# Substitutions in a minibinder against a Hymenobacter nucleotidyl transferase domain

The target was the polymerase nucleotidyl transferase domain-containing protein from Hymenobacter.

Target sequence: MITEEQIQAIVQRIVAGYQPDRIILFGSYAYGTPTEDSDLDLLVIKAGIGPERAERAIAVRRLLRGAGAPMDILVRTPTEVATAAAVRFTIEAQALNEGRILYAAA

Starting binder: MTDEEFYELLEEILRFLESESNELKKAVHEKFPELSEKDKITADVLIDQIEDLIKIQYIDPEFNKLDNQ

Co-folded model of the target and the binder:
Amino acid sequence: MITEEQIQAIVQRIVAGYQPDRIILFGSYAYGTPTEDSDLDLLVIKAGIGPERAERAIAVRRLLRGAGAPMDILVRTPTEVATAAAVRFTIEAQALNEGRILYAAA
Amino acid sequence: MTDEEFYELLEEILRFLESESNELKKAVHEKFPELSEKDKITADVLIDQIEDLIKIQYIDPEFNKLDNQ
């Protein structure tokens, strides 16, 4: 099980290295029943990043090497989040409505 | 394999999956050329959702039930 202390350490690594606008926890750790096999599910929101989703996720994953936790990382712009949330019943819609905000830039 | 080789393989797999997802989006647009621009955006979002949900479900406890028999 991933602890709250580990979650906060992961958040601080992402904030320091990637400088996102927001980080939202979703999935089992936010509104489900996590198990030992559950990944930490993070939606990282940052404006002005390039269009290739894999490169965004890779950049964040490289900051988190050695964190000792399995993670699913989605990196989106605010516009992409708004577009996906408007389609309904999307991961982004649920994360915005029910997710746990772990970080928001001032 | 080394930790570095593992991470490099994972990164290449992530790039490959995105490339394949983009080809699927193109194929859907070609198969249904009558879709409006708004509906094409919806289709792209749905393709992204399916791929993201498969990844989450694969790790979810419900998926692991199949391995416990």

Every structure and effect described here was predicted, and none was measured.

## 1. Q49I

Binder Gln49, in helix 2, lay against target Thr90 and hydrogen-bonded to the target's Glu92 and Ile91 backbone. The predicted effect of isoleucine was negative. No reliable pose emerged, plausibly because a hydrocarbon side chain cannot supply those bonds.

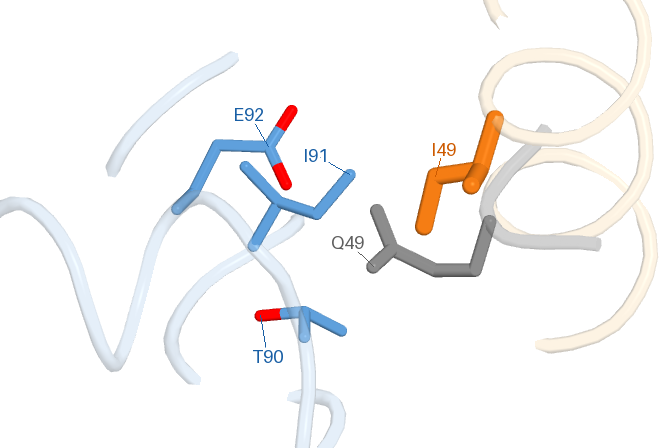
Q49I, with the old side chain gray, the new one orange, and target Thr90, Ile91 and Glu92 blue. These views use one predicted model apiece and draw its polar contacts as dashes; some don't hold up in repeat predictions, and the text doesn't count them.

## 2. E18F and Q49Y

This mutant replaced binder Gln49 along with Glu18, a helix 1 residue that touched target Glu52, Arg53 and Ala54 and hydrogen-bonded to the Arg53 and Ala54 backbone. The predicted effect was strongly negative. The binder could not be placed confidently, and either aromatic ring may have disrupted polar contacts.

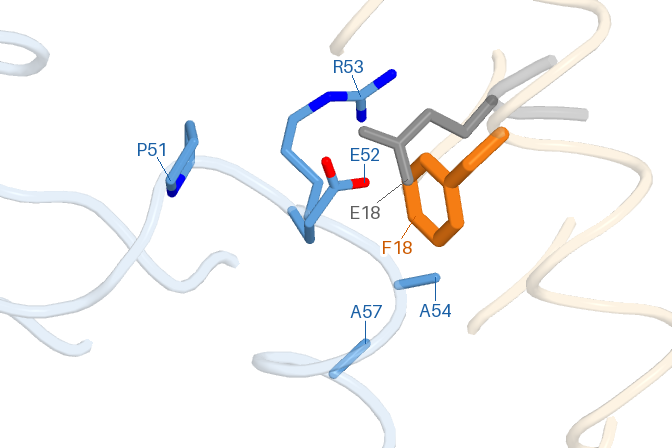
E18F beside target Glu52, Arg53 and Ala54.

## 3. E23K and A43S

Neither binder Glu23 in helix 1 nor Ala43 in helix 2 touched the target consistently. The predicted effect was positive, making this mutant the running best. The new residues also lacked steady contacts, and binder Asp60 approached the like-charged target Asp39, so the contacts did not explain the gain.

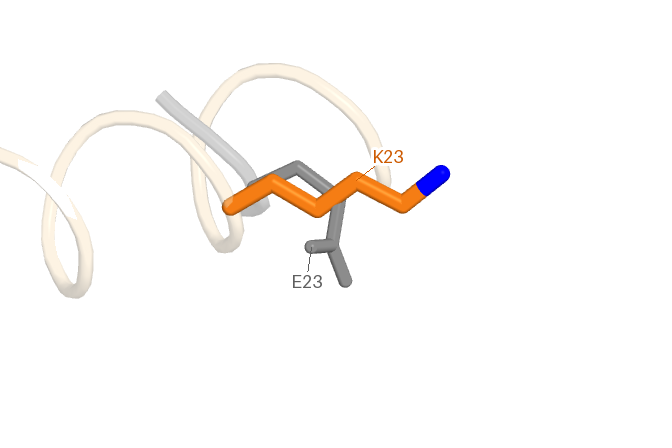
E23K, with no target residue near enough to draw.

## 4. E18Q and S21D

Binder Glu18 held the backbone of target Arg53 and Ala54, while Ser21, a turn along the binder helix, only grazed that arginine. Together the substitutions had a strongly negative predicted effect. No dependable pose was found; losing the glutamate's charge was one possible cause.

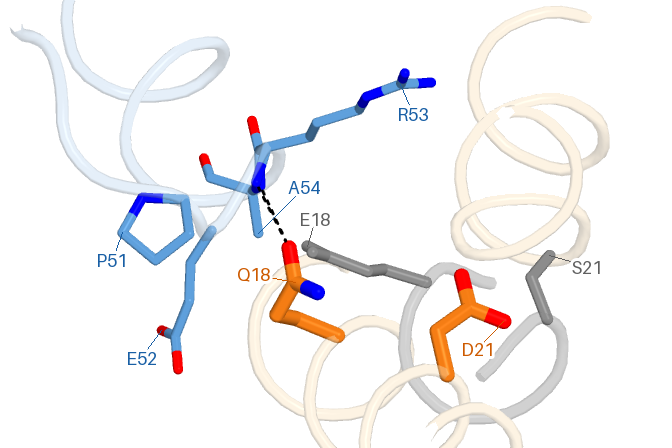
E18Q and S21D near target Glu52, Arg53 and Ala54.

## 5. E18K and N64Y

Lysine replaced the binder's backbone-binding Glu18, and tyrosine replaced its Asn64, which brushed target Gly68 and Ala69 from helix 2. A large negative effect was predicted, with no trustworthy pose. Lysine may have been repelled by target Arg53, although the tyrosine could also have contributed.

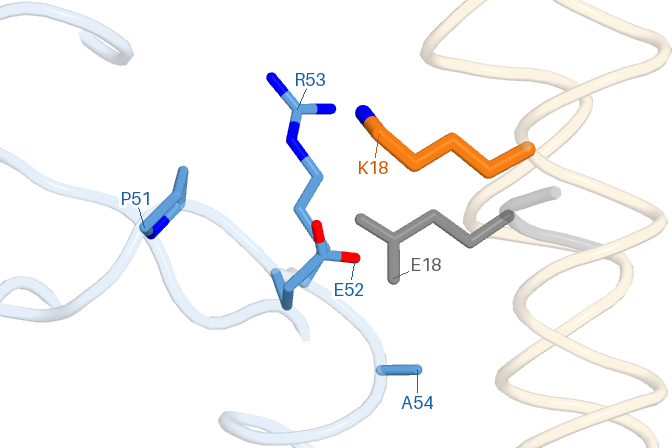
E18K with target Glu52, Arg53 and Ala54.

## 6. R15K and P61I

In helix 1, binder Arg15 formed a salt bridge with target Glu55 and rested on target Ile58, near target Arg62. Binder Pro61 skimmed target Asp39. The predicted effect was strongly negative.

Binder Lys15 paired with target Glu52 and Glu55 but left Ile58, and binder Ile61 had no steady partner. The pose moved, with binder Glu4 and Tyr7 trading target Arg65 for Arg62. An added salt bridge apparently could not compensate for this rearrangement.

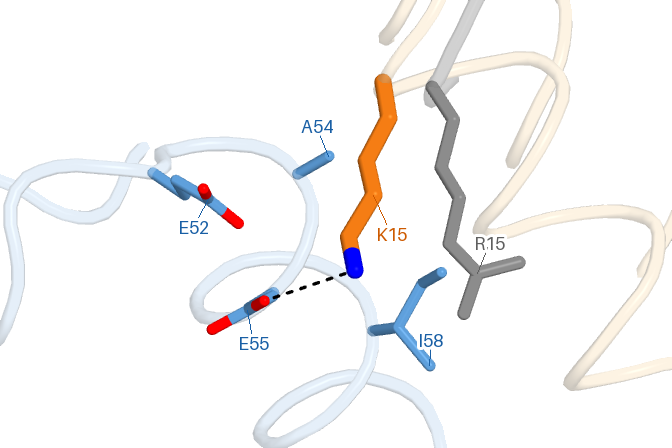
R15K among target Glu52, Glu55 and Ile58.

## 7. E4A and Q49R

Early in helix 1, binder Glu4 paired with target Arg65, while binder Gln49 hydrogen-bonded to target Ile91 and Glu92. Replacing both had a negative predicted effect. In a shifted pose, binder Ala4 lost contact and binder Arg49 merely leaned on target Ile91. Arginine formed no salt bridge with target Glu92, suggesting that geometry mattered more here than opposite charge.

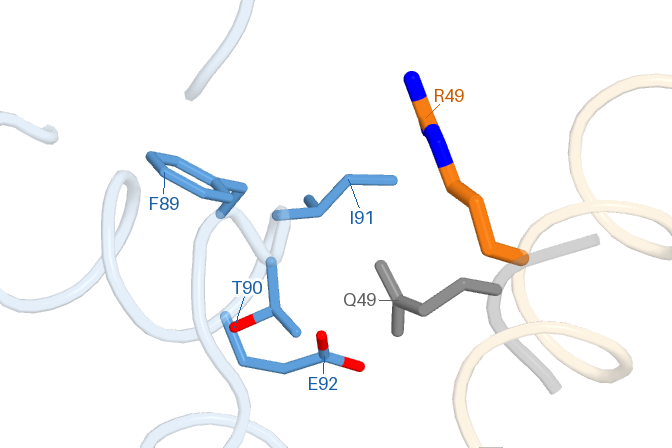
Q49R beside target Thr90, Ile91 and Glu92.

## 8. L10Y and E18Y

Tyrosines replaced binder Leu10, which scarcely reached target Arg61, and binder Glu18, which bonded to the target backbone. The predicted effect was negative. Binder Tyr10 gained packing and a hydrogen bond with target Arg61. Binder Tyr18 stayed against target Arg53 and Ala54 but lost the backbone bonds, which probably outweighed that gain.

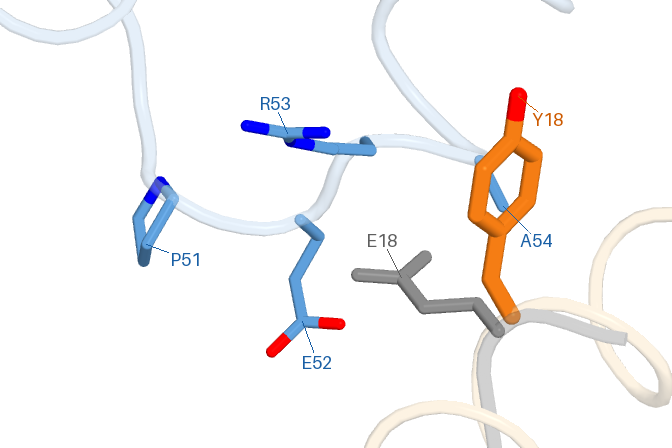
E18Y with target Glu52, Arg53 and Ala54.

## 9. N64R

Late in helix 2, binder Asn64 made only glancing contact with target Gly68 and Ala69. Arginine had a positive predicted effect and joined the running best.

It lay against target Pro70 and formed a salt bridge with target Asp39, so a long cationic side chain seemed to suit this acidic loop. The pose also shifted, bringing binder Lys55 to the target Ile73 backbone and binder Phe63 onto target Arg61, while binder Glu11 released target Arg65.

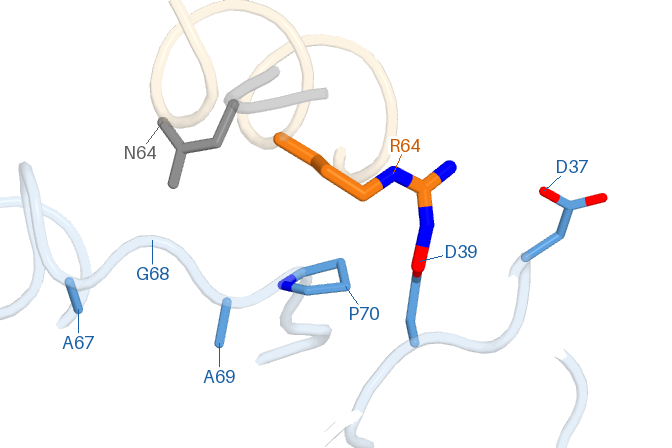
N64R among target Asp37, Asp39 and Pro70.

## 10. E4R and E11D

Binder Glu4 paired with target Arg65, and binder Glu11 paired with target Arg62 while touching target Ile58. For this mutant the predicted effect was strongly negative. Binder Asp11 kept those partners, but binder Arg4 now faced target Arg65, which binder Tyr7 left as the pose moved. Charge repulsion was a likely cause, though the shorter aspartate may have contributed.

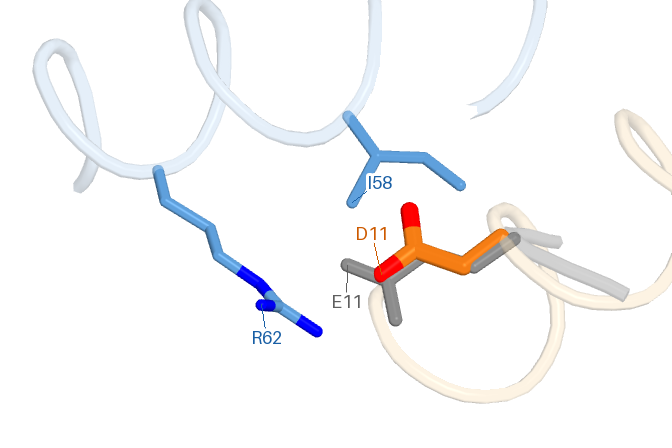
E11D beside target Ile58 and Arg62.

## 11. E4S and T42I

Serine replaced binder Glu4, the partner of target Arg65, and isoleucine replaced binder Thr42, which grazed target Val87 from helix 2. The predicted effect was negative. Binder Ile42 settled against target Val87, but binder Ser4 had no steady contact, and binder Lys55 and Phe63 lost theirs. These losses seemingly dominated, even though binder Glu11 regained target Arg65.

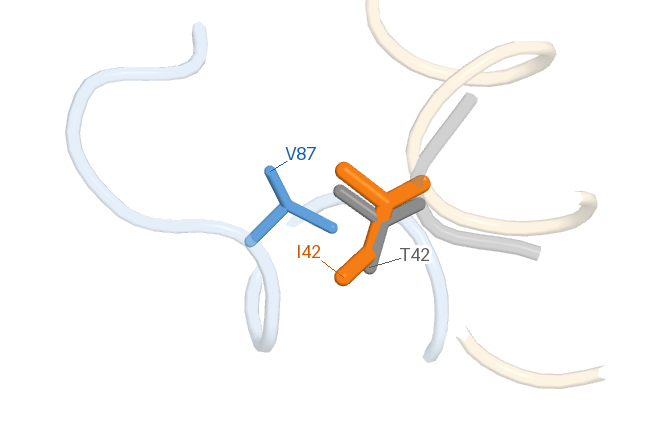
T42I next to target Val87.

## 12. E18Q

In the running best, binder Glu18 had a salt bridge with target Arg53 as well as its backbone hydrogen bonds. Glutamine alone produced a strongly negative predicted effect.

It kept the backbone bonds and added a hydrogen bond to target Glu52, but the salt bridge vanished and the pose shifted. Since the side chains are similar in size, this pointed to charge. Target Arg53 and Ala54 begin a helix, where exposed backbone NH groups generally favor a carboxylate.

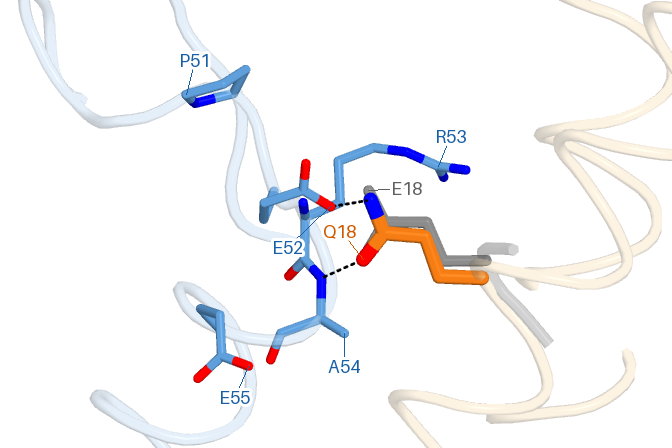
E18Q among target Glu52, Arg53 and Ala54.

## 13. L14I and E62Q

Binder Leu14 in helix 1 lightly touched target Ala54 and Ile58, whereas binder Glu62 in helix 2 had no steady partner. The predicted effect was positive, and both substitutions entered the running best.

Binder Ile14 sat against target Ala54, while binder Gln62 remained unengaged. Elsewhere, binder Leu53 met target Ile91 and binder Asp60 hydrogen-bonded to the target Ile73 backbone. Isoleucine's branching may have seated the helices better, but its contribution was not isolated.

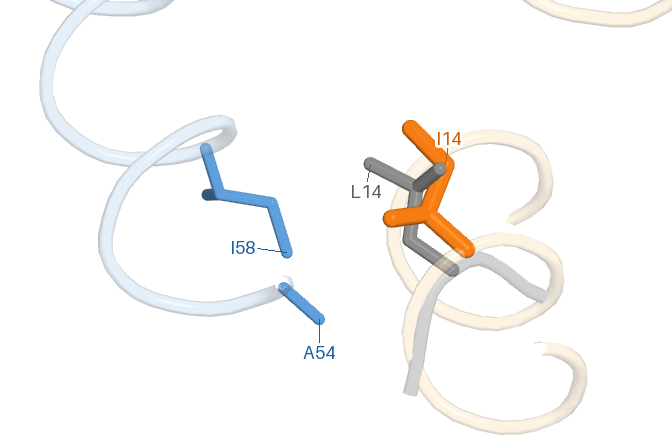
L14I beside target Ala54 and Ile58.

## 14. Y7E and I56L

Binder Tyr7 rested on target Arg65, and binder Ile56 in helix 2 covered target Phe26, Asp72 and Leu74. The predicted effect was roughly neutral, leaving the running best unchanged. Binder Leu56 kept the same neighbors, and binder Glu7 took over the target Arg65 salt bridge from binder Glu4, probably an even exchange.

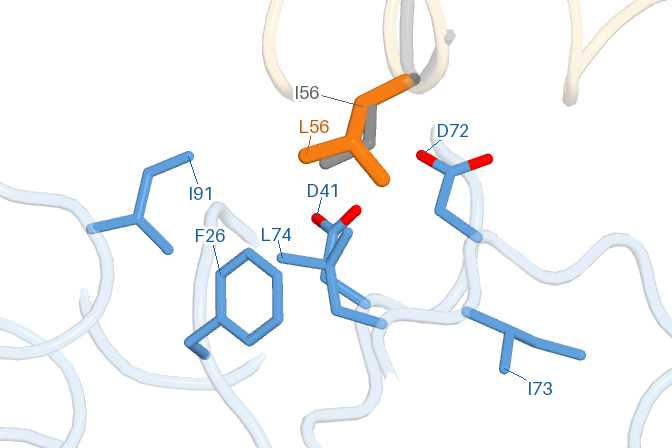
I56L among target Phe26, Asp72 and Leu74.

## 15. D67E

Near the binder's C-terminus, Asp67 brushed target Arg65, Gly66 and Gly68. Lengthening it had an essentially neutral predicted effect, and the substitution was not kept. Glutamate hydrogen-bonded to the target Gly66 backbone, perhaps gaining little over bonding to water.

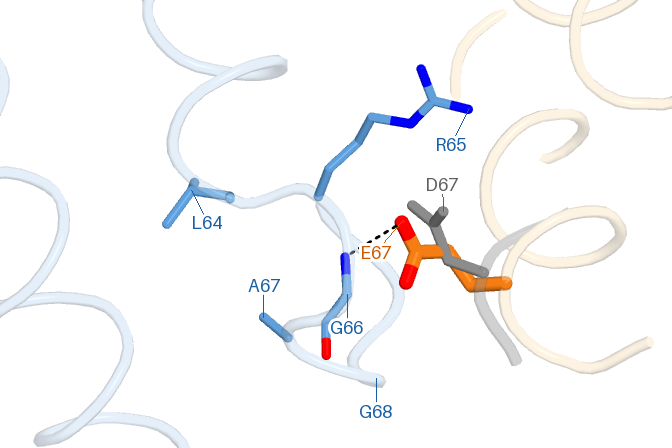
D67E near target Arg65, Gly66 and Gly68.

## 16. Q49F

Binder Gln49 still touched target Thr90 and hydrogen-bonded to target Ile91 and Glu92. With phenylalanine, the predicted effect was strongly negative. The ring lay on target Ile91 without those bonds, and binder Leu53, Lys55 and Ile56 each lost contact with a target partner. Glutamine's polar contacts therefore seemed to help position helix 2.

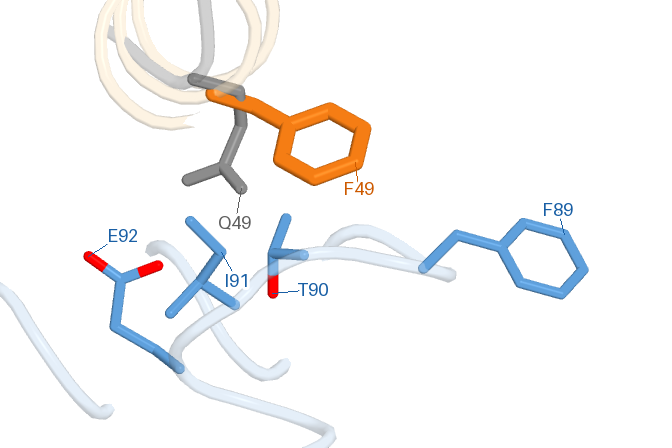
Q49F beside target Thr90, Ile91 and Glu92.

## 17. E11L and D60E

Binder Glu11 touched target Ile58 and paired with target Arg62. Binder Asp60 paired with target Arg61, lay against target Asp72 and bonded to the target Ile73 backbone. A negative effect was predicted.

Leucine retained the packing, while the target Arg62 salt bridge passed to binder Glu8. Binder Glu60 kept its salt bridge but lost the backbone bond, possibly through its extra length. Either substitution could have been responsible.

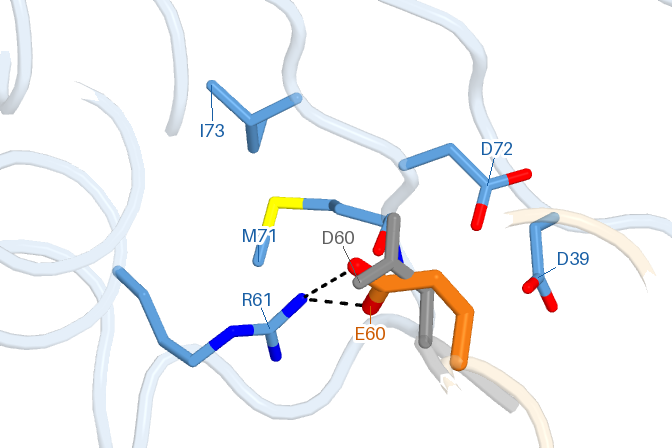
D60E among target Arg61, Asp72 and Ile73.

## 18. I14L and K55P

Binder Ile14 rested on target Ala54, and binder Lys55 bonded to the target Ile73 backbone. The predicted effect was strongly negative. Binder Leu14 made only faint contacts and binder Pro55 no steady ones. As the pose moved, binder Leu53 left target Ile91 and binder Ile56 left target Phe26. Proline probably distorted helix 2, though the return to leucine may also have mattered.

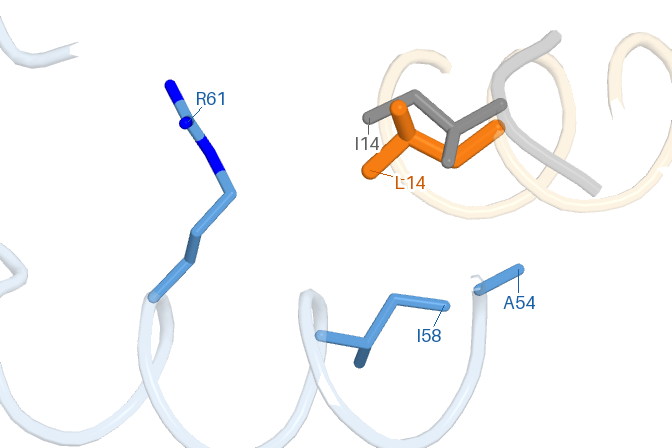
I14L near target Ala54, Ile58 and Arg61.

## The overall best design

The best design carried L14I, E23K, A43S, E62Q and N64R. Their combined predicted effect over the start was strongly positive, and the interface was modelled with confidence.

Final binder: MTDEEFYELLEEIIRFLESESNKLKKAVHEKFPELSEKDKITSDVLIDQIEDLIKIQYIDPQFRKLDNQ

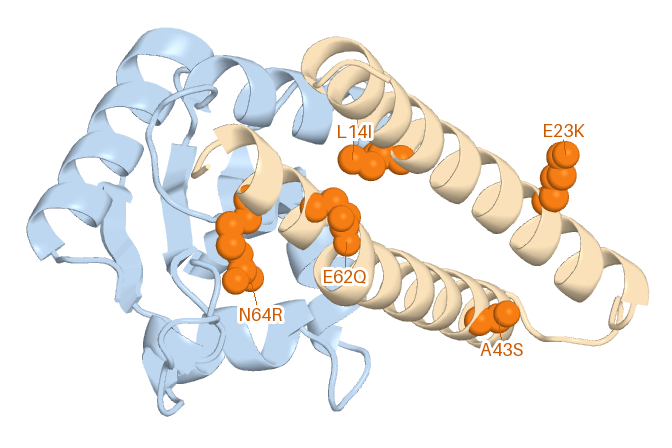
The final complex, with the target pale blue, the binder pale orange and the substituted side chains as orange spheres.

## What this target wants from a binder

The predictions most clearly favored glutamate at binder position 18, against the helix beginning at target Arg53, and glutamine at position 49, bonded to target Ile91 and Glu92. Arginine at binder position 64, reaching target Asp39, was the only gain traced to a single substitution.

With less direct evidence, they favored acidic binder residues at 4, 11 and 60 facing target arginines, arginine at 15, and isoleucine at 14. Either isoleucine or leucine appeared to suit binder position 56 beside target Phe26. Binder Asp48 and Asp52 supplied further salt bridges, and binder Val45 and Leu53 supplied hydrophobic packing, but none was varied.

The predictions argued against removing the charge at binder position 18 or making position 49 hydrophobic, and more tentatively against a positive charge at 4 or proline at 55. New contacts often failed to repay the loss of well-placed polar ones.